# Editing a minibinder against an anti-sigma factor antagonist

A serine at the start of a helix, just after a loop aspartate, marked this binding site on an anti-sigma factor antagonist from Myxococcia. Beside it lay a hydrophobic patch rimmed by charged side chains.

Target sequence: MLKHELTEQAGVVVLRVQEENLDALTVPEARLLVEQLVERGGIKVVFEMSAVKVIDSSGVAIIVSLFKRLRALGGAVRVAGVAGQPKDIFAMLRLDQALPIFPTADEALKGF

Starting 78-residue minibinder: SRERRERLIRELDYAKLDYFDSIPAGRVSAESFIRFARRAMREVGFDPDDREVRRLIREDAGRIGAFLRRAYDARYGQ

Modelled complex:
Amino acid sequence: MLKHELTEQAGVVVLRVQEENLDALTVPEARLLVEQLVERGGIKVVFEMSAVKVIDSSGVAIIVSLFKRLRALGGAVRVAGVAGQPKDIFAMLRLDQALPIFPTADEALKGF
Amino acid sequence: SRERRERLIRELDYAKLDYFDSIPAGRVSAESFIRFARRAMREVGFDPDDREVRRLIREDAGRIGAFLRRAYDARYGQ
Repeated sequence: MLKHELTEQAGVVVLRVQEENLDALTVPEARLLVEQLVERGGIKVVFEMSAVKVIDSSGVAIIVSLFKRLRALGGAVRVAGVAGQPKDIFAMLRLDQALPIFPTADEALKGF
Repeated sequence: SRERRERLIRELDYAKLDYFDSIPAGRVSAESFIRFARRAMREVGFDPDDREVRRLIREDAGRIGAFLRRAYDARYGQ
């Protein structure tokens, strides 16, 4: 079972991933969790990843997939807590130009 | 023009999102991105053989290659 915490604030679901790796070994369970969240009607999500130290192509794919899927449902994803290697990856790929990234979940919740 | 270049960059950033959403993670590479991006740019009205389009696609392919190396080093370079 993927380590995580789900909270809700003013109609926005905050998903805090509590795994240090978001990669091919952990992403299958993260995908299932995202599917369950969407099925329960969560369409505004803060993806909080401050605990994540390493991502690979699978980790990038799940974040992008969540972003596109929620946008198609009329919702949105905001990403929070990107630091270290994930921050370097997002900048390197120019994903920080396309994804709404915030320093913290509290900042991501403002005006959501 | 500046407007055309800005649109090209924006469309490439969107294509990169589509790429990561659609391509199996194990098949991510600079070469598979080039093939994907060439098709994606054609669909939105850019000539994939245009010099500037080719250059920008190759720059992003280089970013993909660097990303793959960085992800490998972080996982196995400790």

Every structure and effect described here came from a computed model of the interface, not from measurement.

The binder approached through its first and third helices and a loop, which met that serine, target Ser57. Each trial edited the best design so far, called the parent. Residues belong to the binder unless marked as the target's.

## Trial 1: Leu68 to Phe

Changing Leu68 to Phe was predicted to be very harmful. In the parent, this third-helix leucine only grazed target Ser57. The phenylalanine reached target Asp56, Ser57, Val60, Ile89 and Leu93, but the binder shifted, and Ala25 lost touch with target Ser57 and Ser58. The larger ring may have won its contacts at the expense of the overall fit.

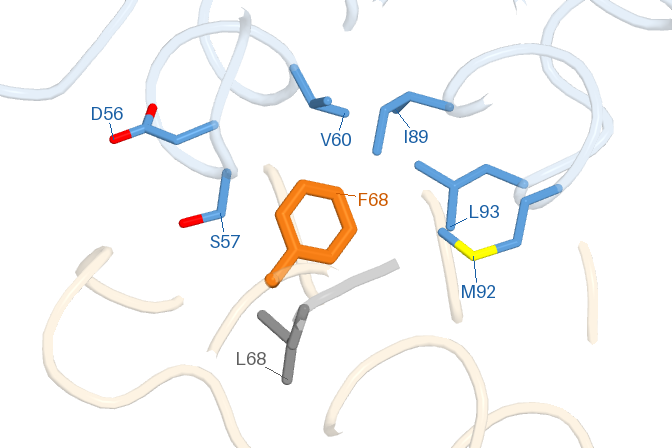
Leu68 to Phe near target Asp56, Ser57, Val60, Ile89 and Leu93, with the old side chain gray, the new one orange and target residues blue. Dashes in these pictures mark polar contacts in a single prediction; the description keeps to bonds found in a majority of the models.

## Trial 2: Asp21 to Trp and Ala66 to Trp

Together, Asp21 to Trp and Ala66 to Trp were predicted to weaken binding greatly. Asp21, in the first helix, had formed a hydrogen bond with target Ser65 and a salt bridge with target Lys68. Tryptophan lay against both and reached target Arg69, but made neither bond. In the third helix, Trp66 touched target Met92 as alanine had. The lost polar bonds were a plausible cause, although neither edit was tested alone.

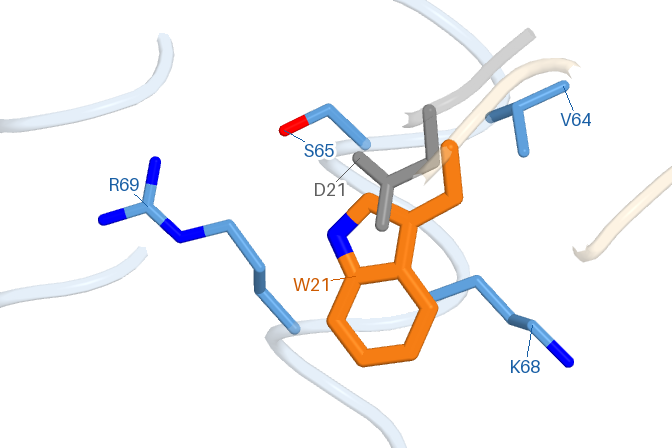
Asp21 to Trp beside target Val64, Ser65, Lys68 and Arg69.

## Trial 3: Lys16 to Glu and Ala71 to Leu

The pairing of Lys16 to Glu with Ala71 to Leu was expected to hurt badly. In the first helix, Lys16 had hydrogen-bonded to the backbone of target Leu93, despite the nearby positive charge of target Arg94. Ala71, in the third, had rested against target Asp56. The variant could not be placed reliably, so its contacts were unknown. Glutamate could not have donated that hydrogen bond, and leucine may have been too bulky.

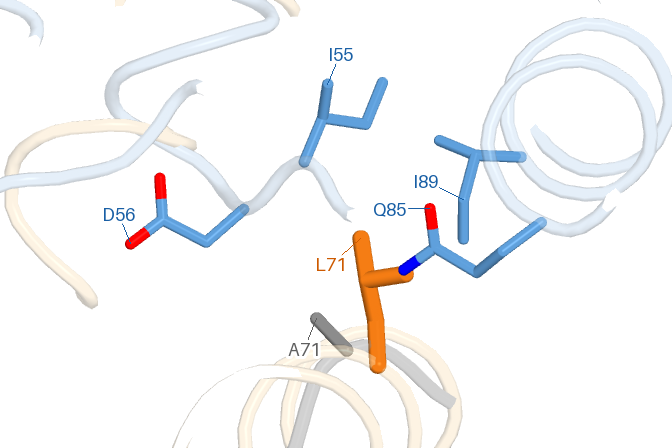
Ala71 to Leu, overlaid on the parent's pose, with target Ile55, Asp56, Gln85 and Ile89.

## Trial 4: Arg75 to Leu

Arg75 to Leu was predicted to strengthen binding. Near the end of the third helix, arginine had formed a salt bridge with target Asp23. Leucine instead settled against target Val54 and Asp56, while Arg70 lost contact with target Met92. Exposed salt bridges compete with water, so covering the nonpolar valine may have been worth more than the charge pair. This variant became the parent.

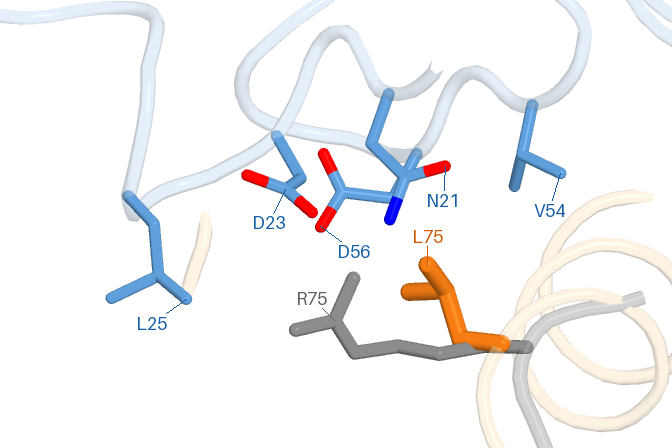
Arg75 to Leu among target Asn21, Asp23, Leu25, Val54 and Asp56.

## Trial 5: Asp18 to Pro and Arg63 to Ala

Combining Asp18 to Pro with Arg63 to Ala was predicted to be highly deleterious. Asp18 had paired with target Lys68, and Arg63, in the third helix, had leaned on target Met92 and Arg94. No dependable pose emerged. Proline lacks a backbone amide hydrogen and may have distorted the first helix, outweighing any relief of repulsion between the arginines, but the loss of Arg63 could also have mattered.

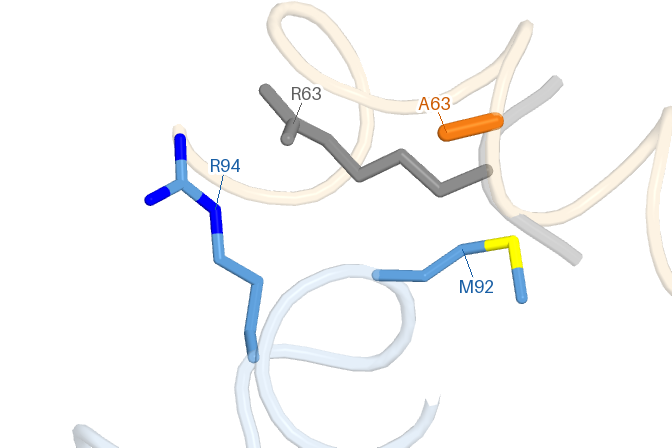
Arg63 to Ala next to target Met92 and Arg94.

## Trial 6: Leu17 to Pro and Phe20 to Lys

Binding was predicted to weaken sharply with Leu17 to Pro and Phe20 to Lys. These first-helix residues had covered hydrophobic surface: Leu17 met target Val64 and Ala98, and Phe20 met target Val60, Val64 and Leu93. The variant's placement was uncertain. Either a proline within the helix or a charge facing that oily patch could have been responsible.

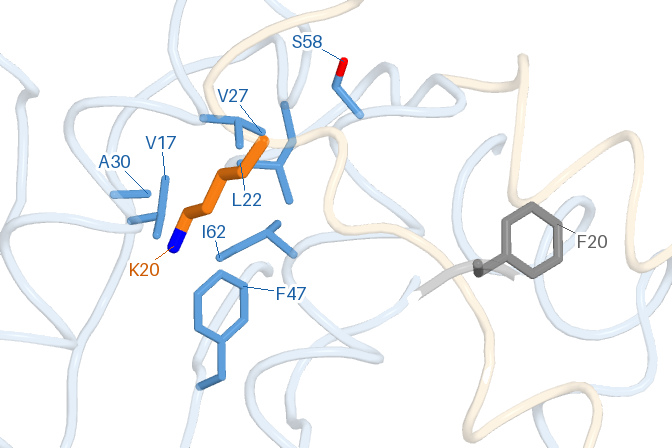
Phe20 to Lys, overlaid on the parent's pose, with target residues including Leu22, Val27, Phe47, Ser58 and Ile62.

## Trial 7: Leu68 to Ala

Trimming Leu68 to Ala was expected to hurt severely. The light touch on target Ser57 disappeared. Elsewhere, Ala25 gained a backbone hydrogen bond to that serine, but Phe20 left target Val64 and Arg70 lost its salt bridge with target Asp88. Since larger and smaller replacements both fared poorly, leucine probably helped hold the binder's helices in position.

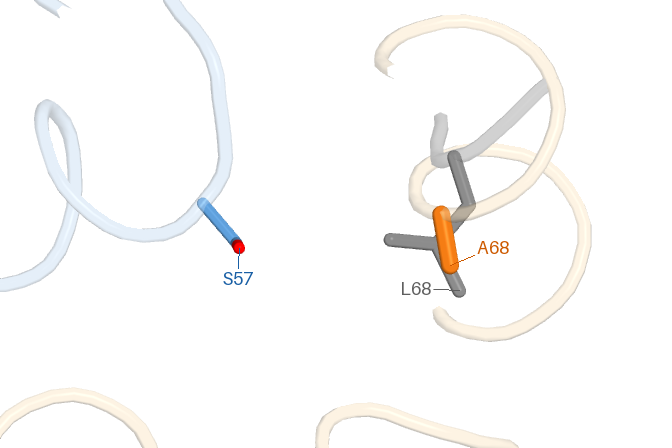
Leu68 to Ala near target Ser57.

## Trial 8: Phe20 to Val

On its own, Phe20 to Val was predicted to be very harmful. The parent's ring had spanned target Val60, Val64 and Leu93, and without it the model gave no trustworthy arrangement. Hydrophobicity alone was apparently insufficient. Valine is shorter and less suited to helices, and it probably could not cover the same patch.

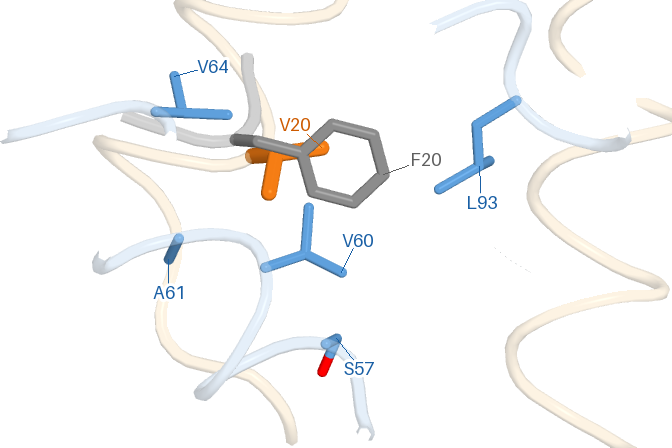
Phe20 to Val with target Ser57, Val60, Ala61, Val64 and Leu93.

## Trial 9: Tyr14 to Glu and Ala71 to Ser

Tyr14 to Glu together with Ala71 to Ser was predicted to be beneficial. Tyr14, in the first helix, had made no lasting contact, whereas glutamate formed a salt bridge with target Arg71. Ser71 stayed against target Asp56 and added a hydrogen bond to the backbone of target Ile55. Leu17 also gained contact with target Phe67, and the Ala25 backbone bonded to target Ser57.

Each new side chain supplied a partner for a polar group on the target, so either or both may have contributed. Both edits were carried into the new parent.

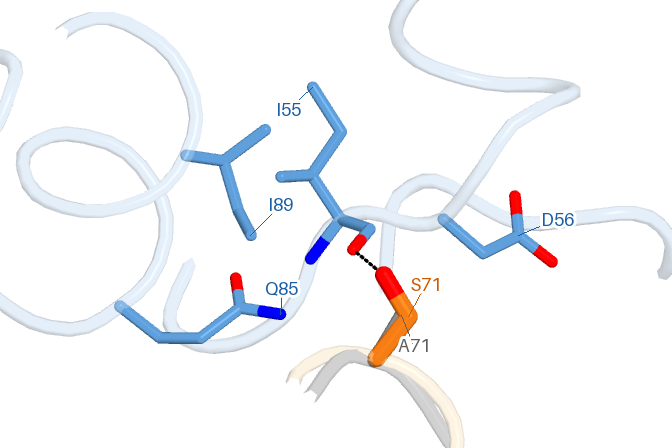
Ala71 to Ser beside target Ile55, Asp56, Gln85 and Ile89.

## Trial 10: Glu14 to Ala and Ala25 to Val

The edits Glu14 to Ala and Ala25 to Val were predicted to weaken binding. Ala14 gave up the salt bridge with target Arg71. In the loop, Val25 still touched target Ser57 and Ser58, but its backbone no longer bonded to the former. A polar link vanished at each site, and the cost could not be divided between them.

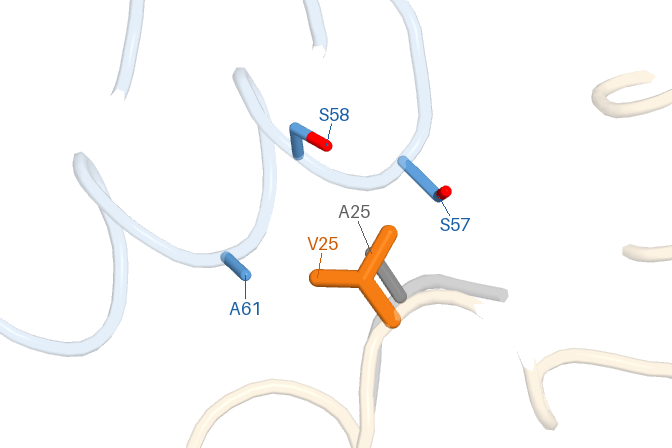
Ala25 to Val near target Ser57, Ser58 and Ala61.

## Trial 11: Leu17 to Ile and Ala66 to Arg

Leu17 to Ile with Ala66 to Arg was predicted to be neutral. Isoleucine kept the contact with target Phe67 and traded target Val64 for target Lys68. Arg66, like alanine, only brushed target Met92. A similar hydrophobic side chain at one site and a peripheral change at the other seemed to leave the fit about as good. The parent was retained.

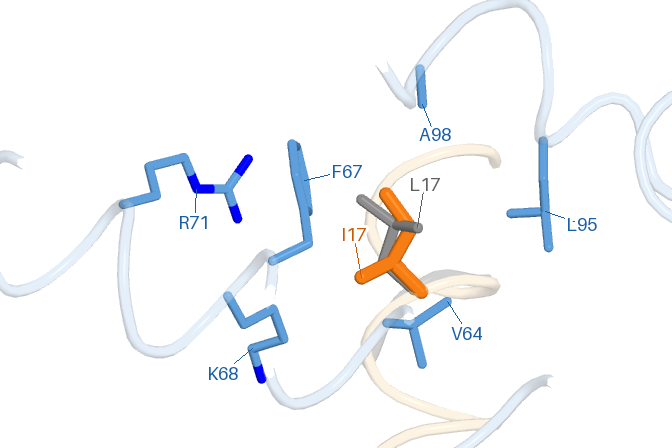
Leu17 to Ile among target Val64, Phe67, Lys68 and Ala98.

## Trial 12: Ile9 to Leu and Ala66 to Arg

Changing Ile9 to Leu and Ala66 to Arg was predicted to be harmless, though it offered no clear gain. Neither side chain at position 9, in the first helix, engaged the target consistently, and Arg66 again skimmed target Met92. Lys16 no longer sat close to the like charge of target Arg94, without evident benefit. Neither edit was kept.

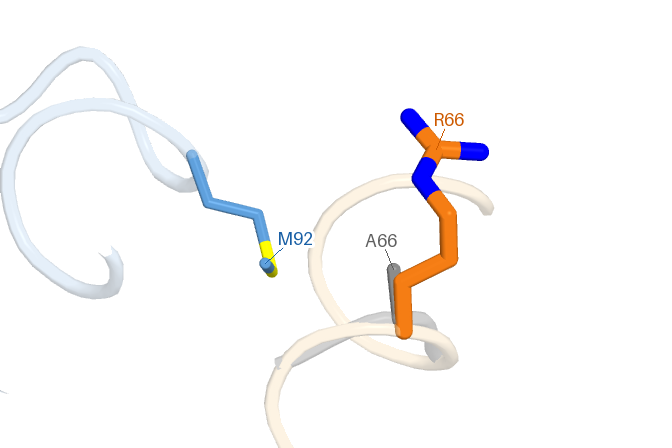
Ala66 to Arg beside target Met92.

## Trial 13: Leu17 to Met and Arg70 to Leu

The combination of Leu17 to Met and Arg70 to Leu was expected to hurt. Methionine preserved contact with target Val64 and Phe67 and added target Ala98. In the third helix, Leu70 still met target Gln85 and Ile89, but lost target Met92 and the salt bridge with target Asp88. Phe20 also slipped off target Val64. The missing charge pair was a reasonable suspect, though methionine may have disturbed nearby packing.

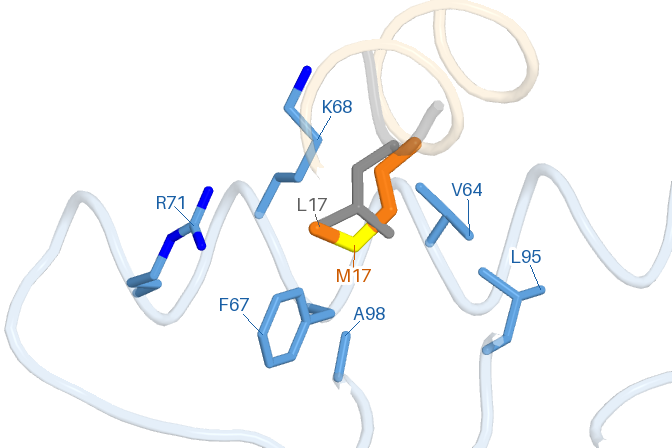
Leu17 to Met among target Val64, Phe67, Lys68 and Ala98.

## Trial 14: Phe67 to Gln

The binder's Phe67 to Gln edit was predicted to be roughly neutral. This third-helix ring had contacted target Asp56, Ser57, Val60, Ile89 and Leu93. Glutamine remained against target Ile89 and Leu93 and hydrogen-bonded to target Ser57, while Ala25 lost its own bond to that serine. The new polar link may have offset the reduced packing. The parent kept its phenylalanine.

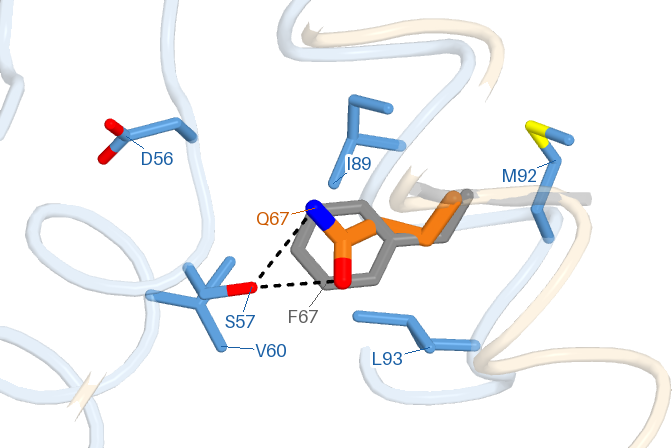
Phe67 to Gln with target Asp56, Ser57, Val60, Ile89 and Leu93.

## Trial 15: Arg55 to Ala

Arg55 to Ala was expected neither to help nor to hurt. This third-helix position made no persistent contact with the target before or after the edit, which probably explained its tolerance. The parent stayed unchanged.

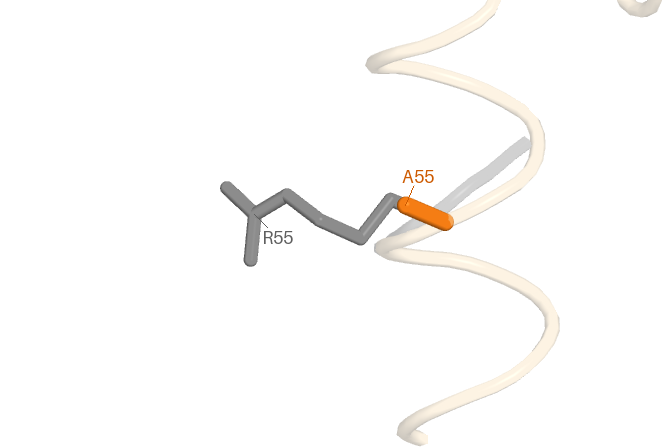
Arg55 to Ala, with no target residue close enough to be drawn.

## Trial 16: Asp21 to Val and Phe67 to Leu

Asp21 to Val paired with Phe67 to Leu was predicted to be deleterious. Val21 touched target Val64 and Ser65, but lacked aspartate's bonds to target Ser65 and Lys68. Leu67 retained target Ser57, Ile89 and Leu93 while losing target Asp56 and Val60. Elsewhere, Glu14 picked up target Lys68, Phe20 exchanged target Val64 for target Ala61, and Ala25 left target Ser57. The lost aspartate bonds may have mattered, as in trial 2, but leucine also lacked the hydrogen bond that glutamine had offered at position 67.

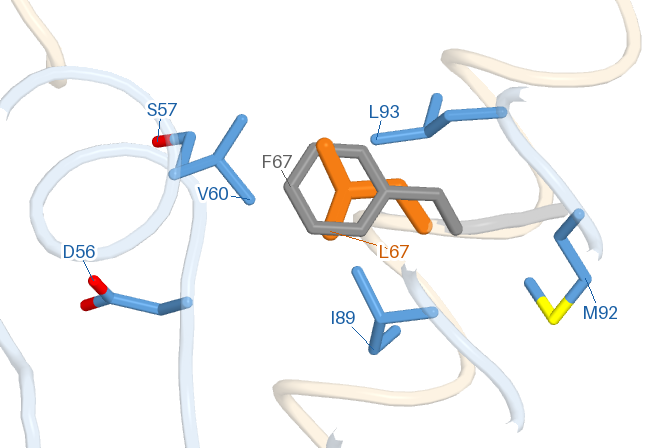
Phe67 to Leu with target Asp56, Ser57, Val60, Ile89 and Leu93.

## What the target wants from a binder

The best design came from trial 9 and carried Tyr14 to Glu, Ala71 to Ser and Arg75 to Leu. Together these edits were predicted to strengthen binding greatly over the start, and the interface was modelled with confidence.

Final sequence: SRERRERLIRELDEAKLDYFDSIPAGRVSAESFIRFARRAMREVGFDPDDREVRRLIREDAGRIGAFLRRSYDALYGQ

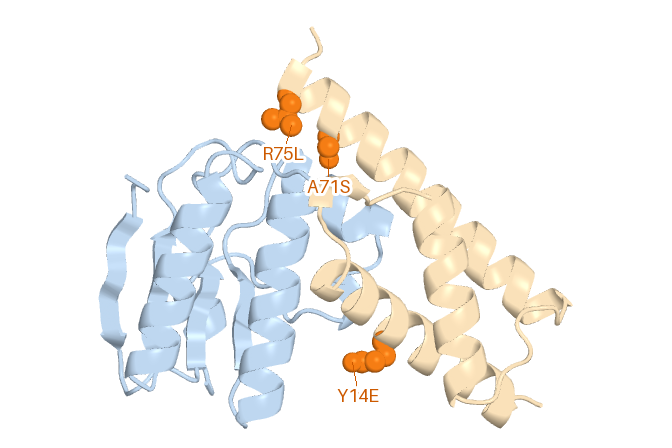
The final complex, with the target pale blue, the binder pale orange and the side chains that differ from the start as orange spheres.

The predictions favored a hydrophobic center, with a large ring at position 20 over target Val60, Val64 and Leu93, and an aliphatic neighbor at 17. Position 67 accepted phenylalanine or glutamine. At 75, leucine against target Val54 was preferred to a salt-bridging arginine.

Around that center, the favored design matched the target's polar groups: Glu14 with target Arg71, Asp18 and Asp21 with target Lys68, and Arg70 with target Asp88. Lys16 and the small Ser71 bonded to the target's backbone, and the Ala25 backbone to target Ser57. These preferences were less certain because they came from paired edits.

Changes at the peripheral positions 9, 55 and 66 brought no predicted gain. The predictions argued against shrinking Phe20 or resizing Leu68 and, more tentatively, against putting proline in the first helix or trading the rim's paired charges at 14, 18, 21 and 70 for nonpolar side chains.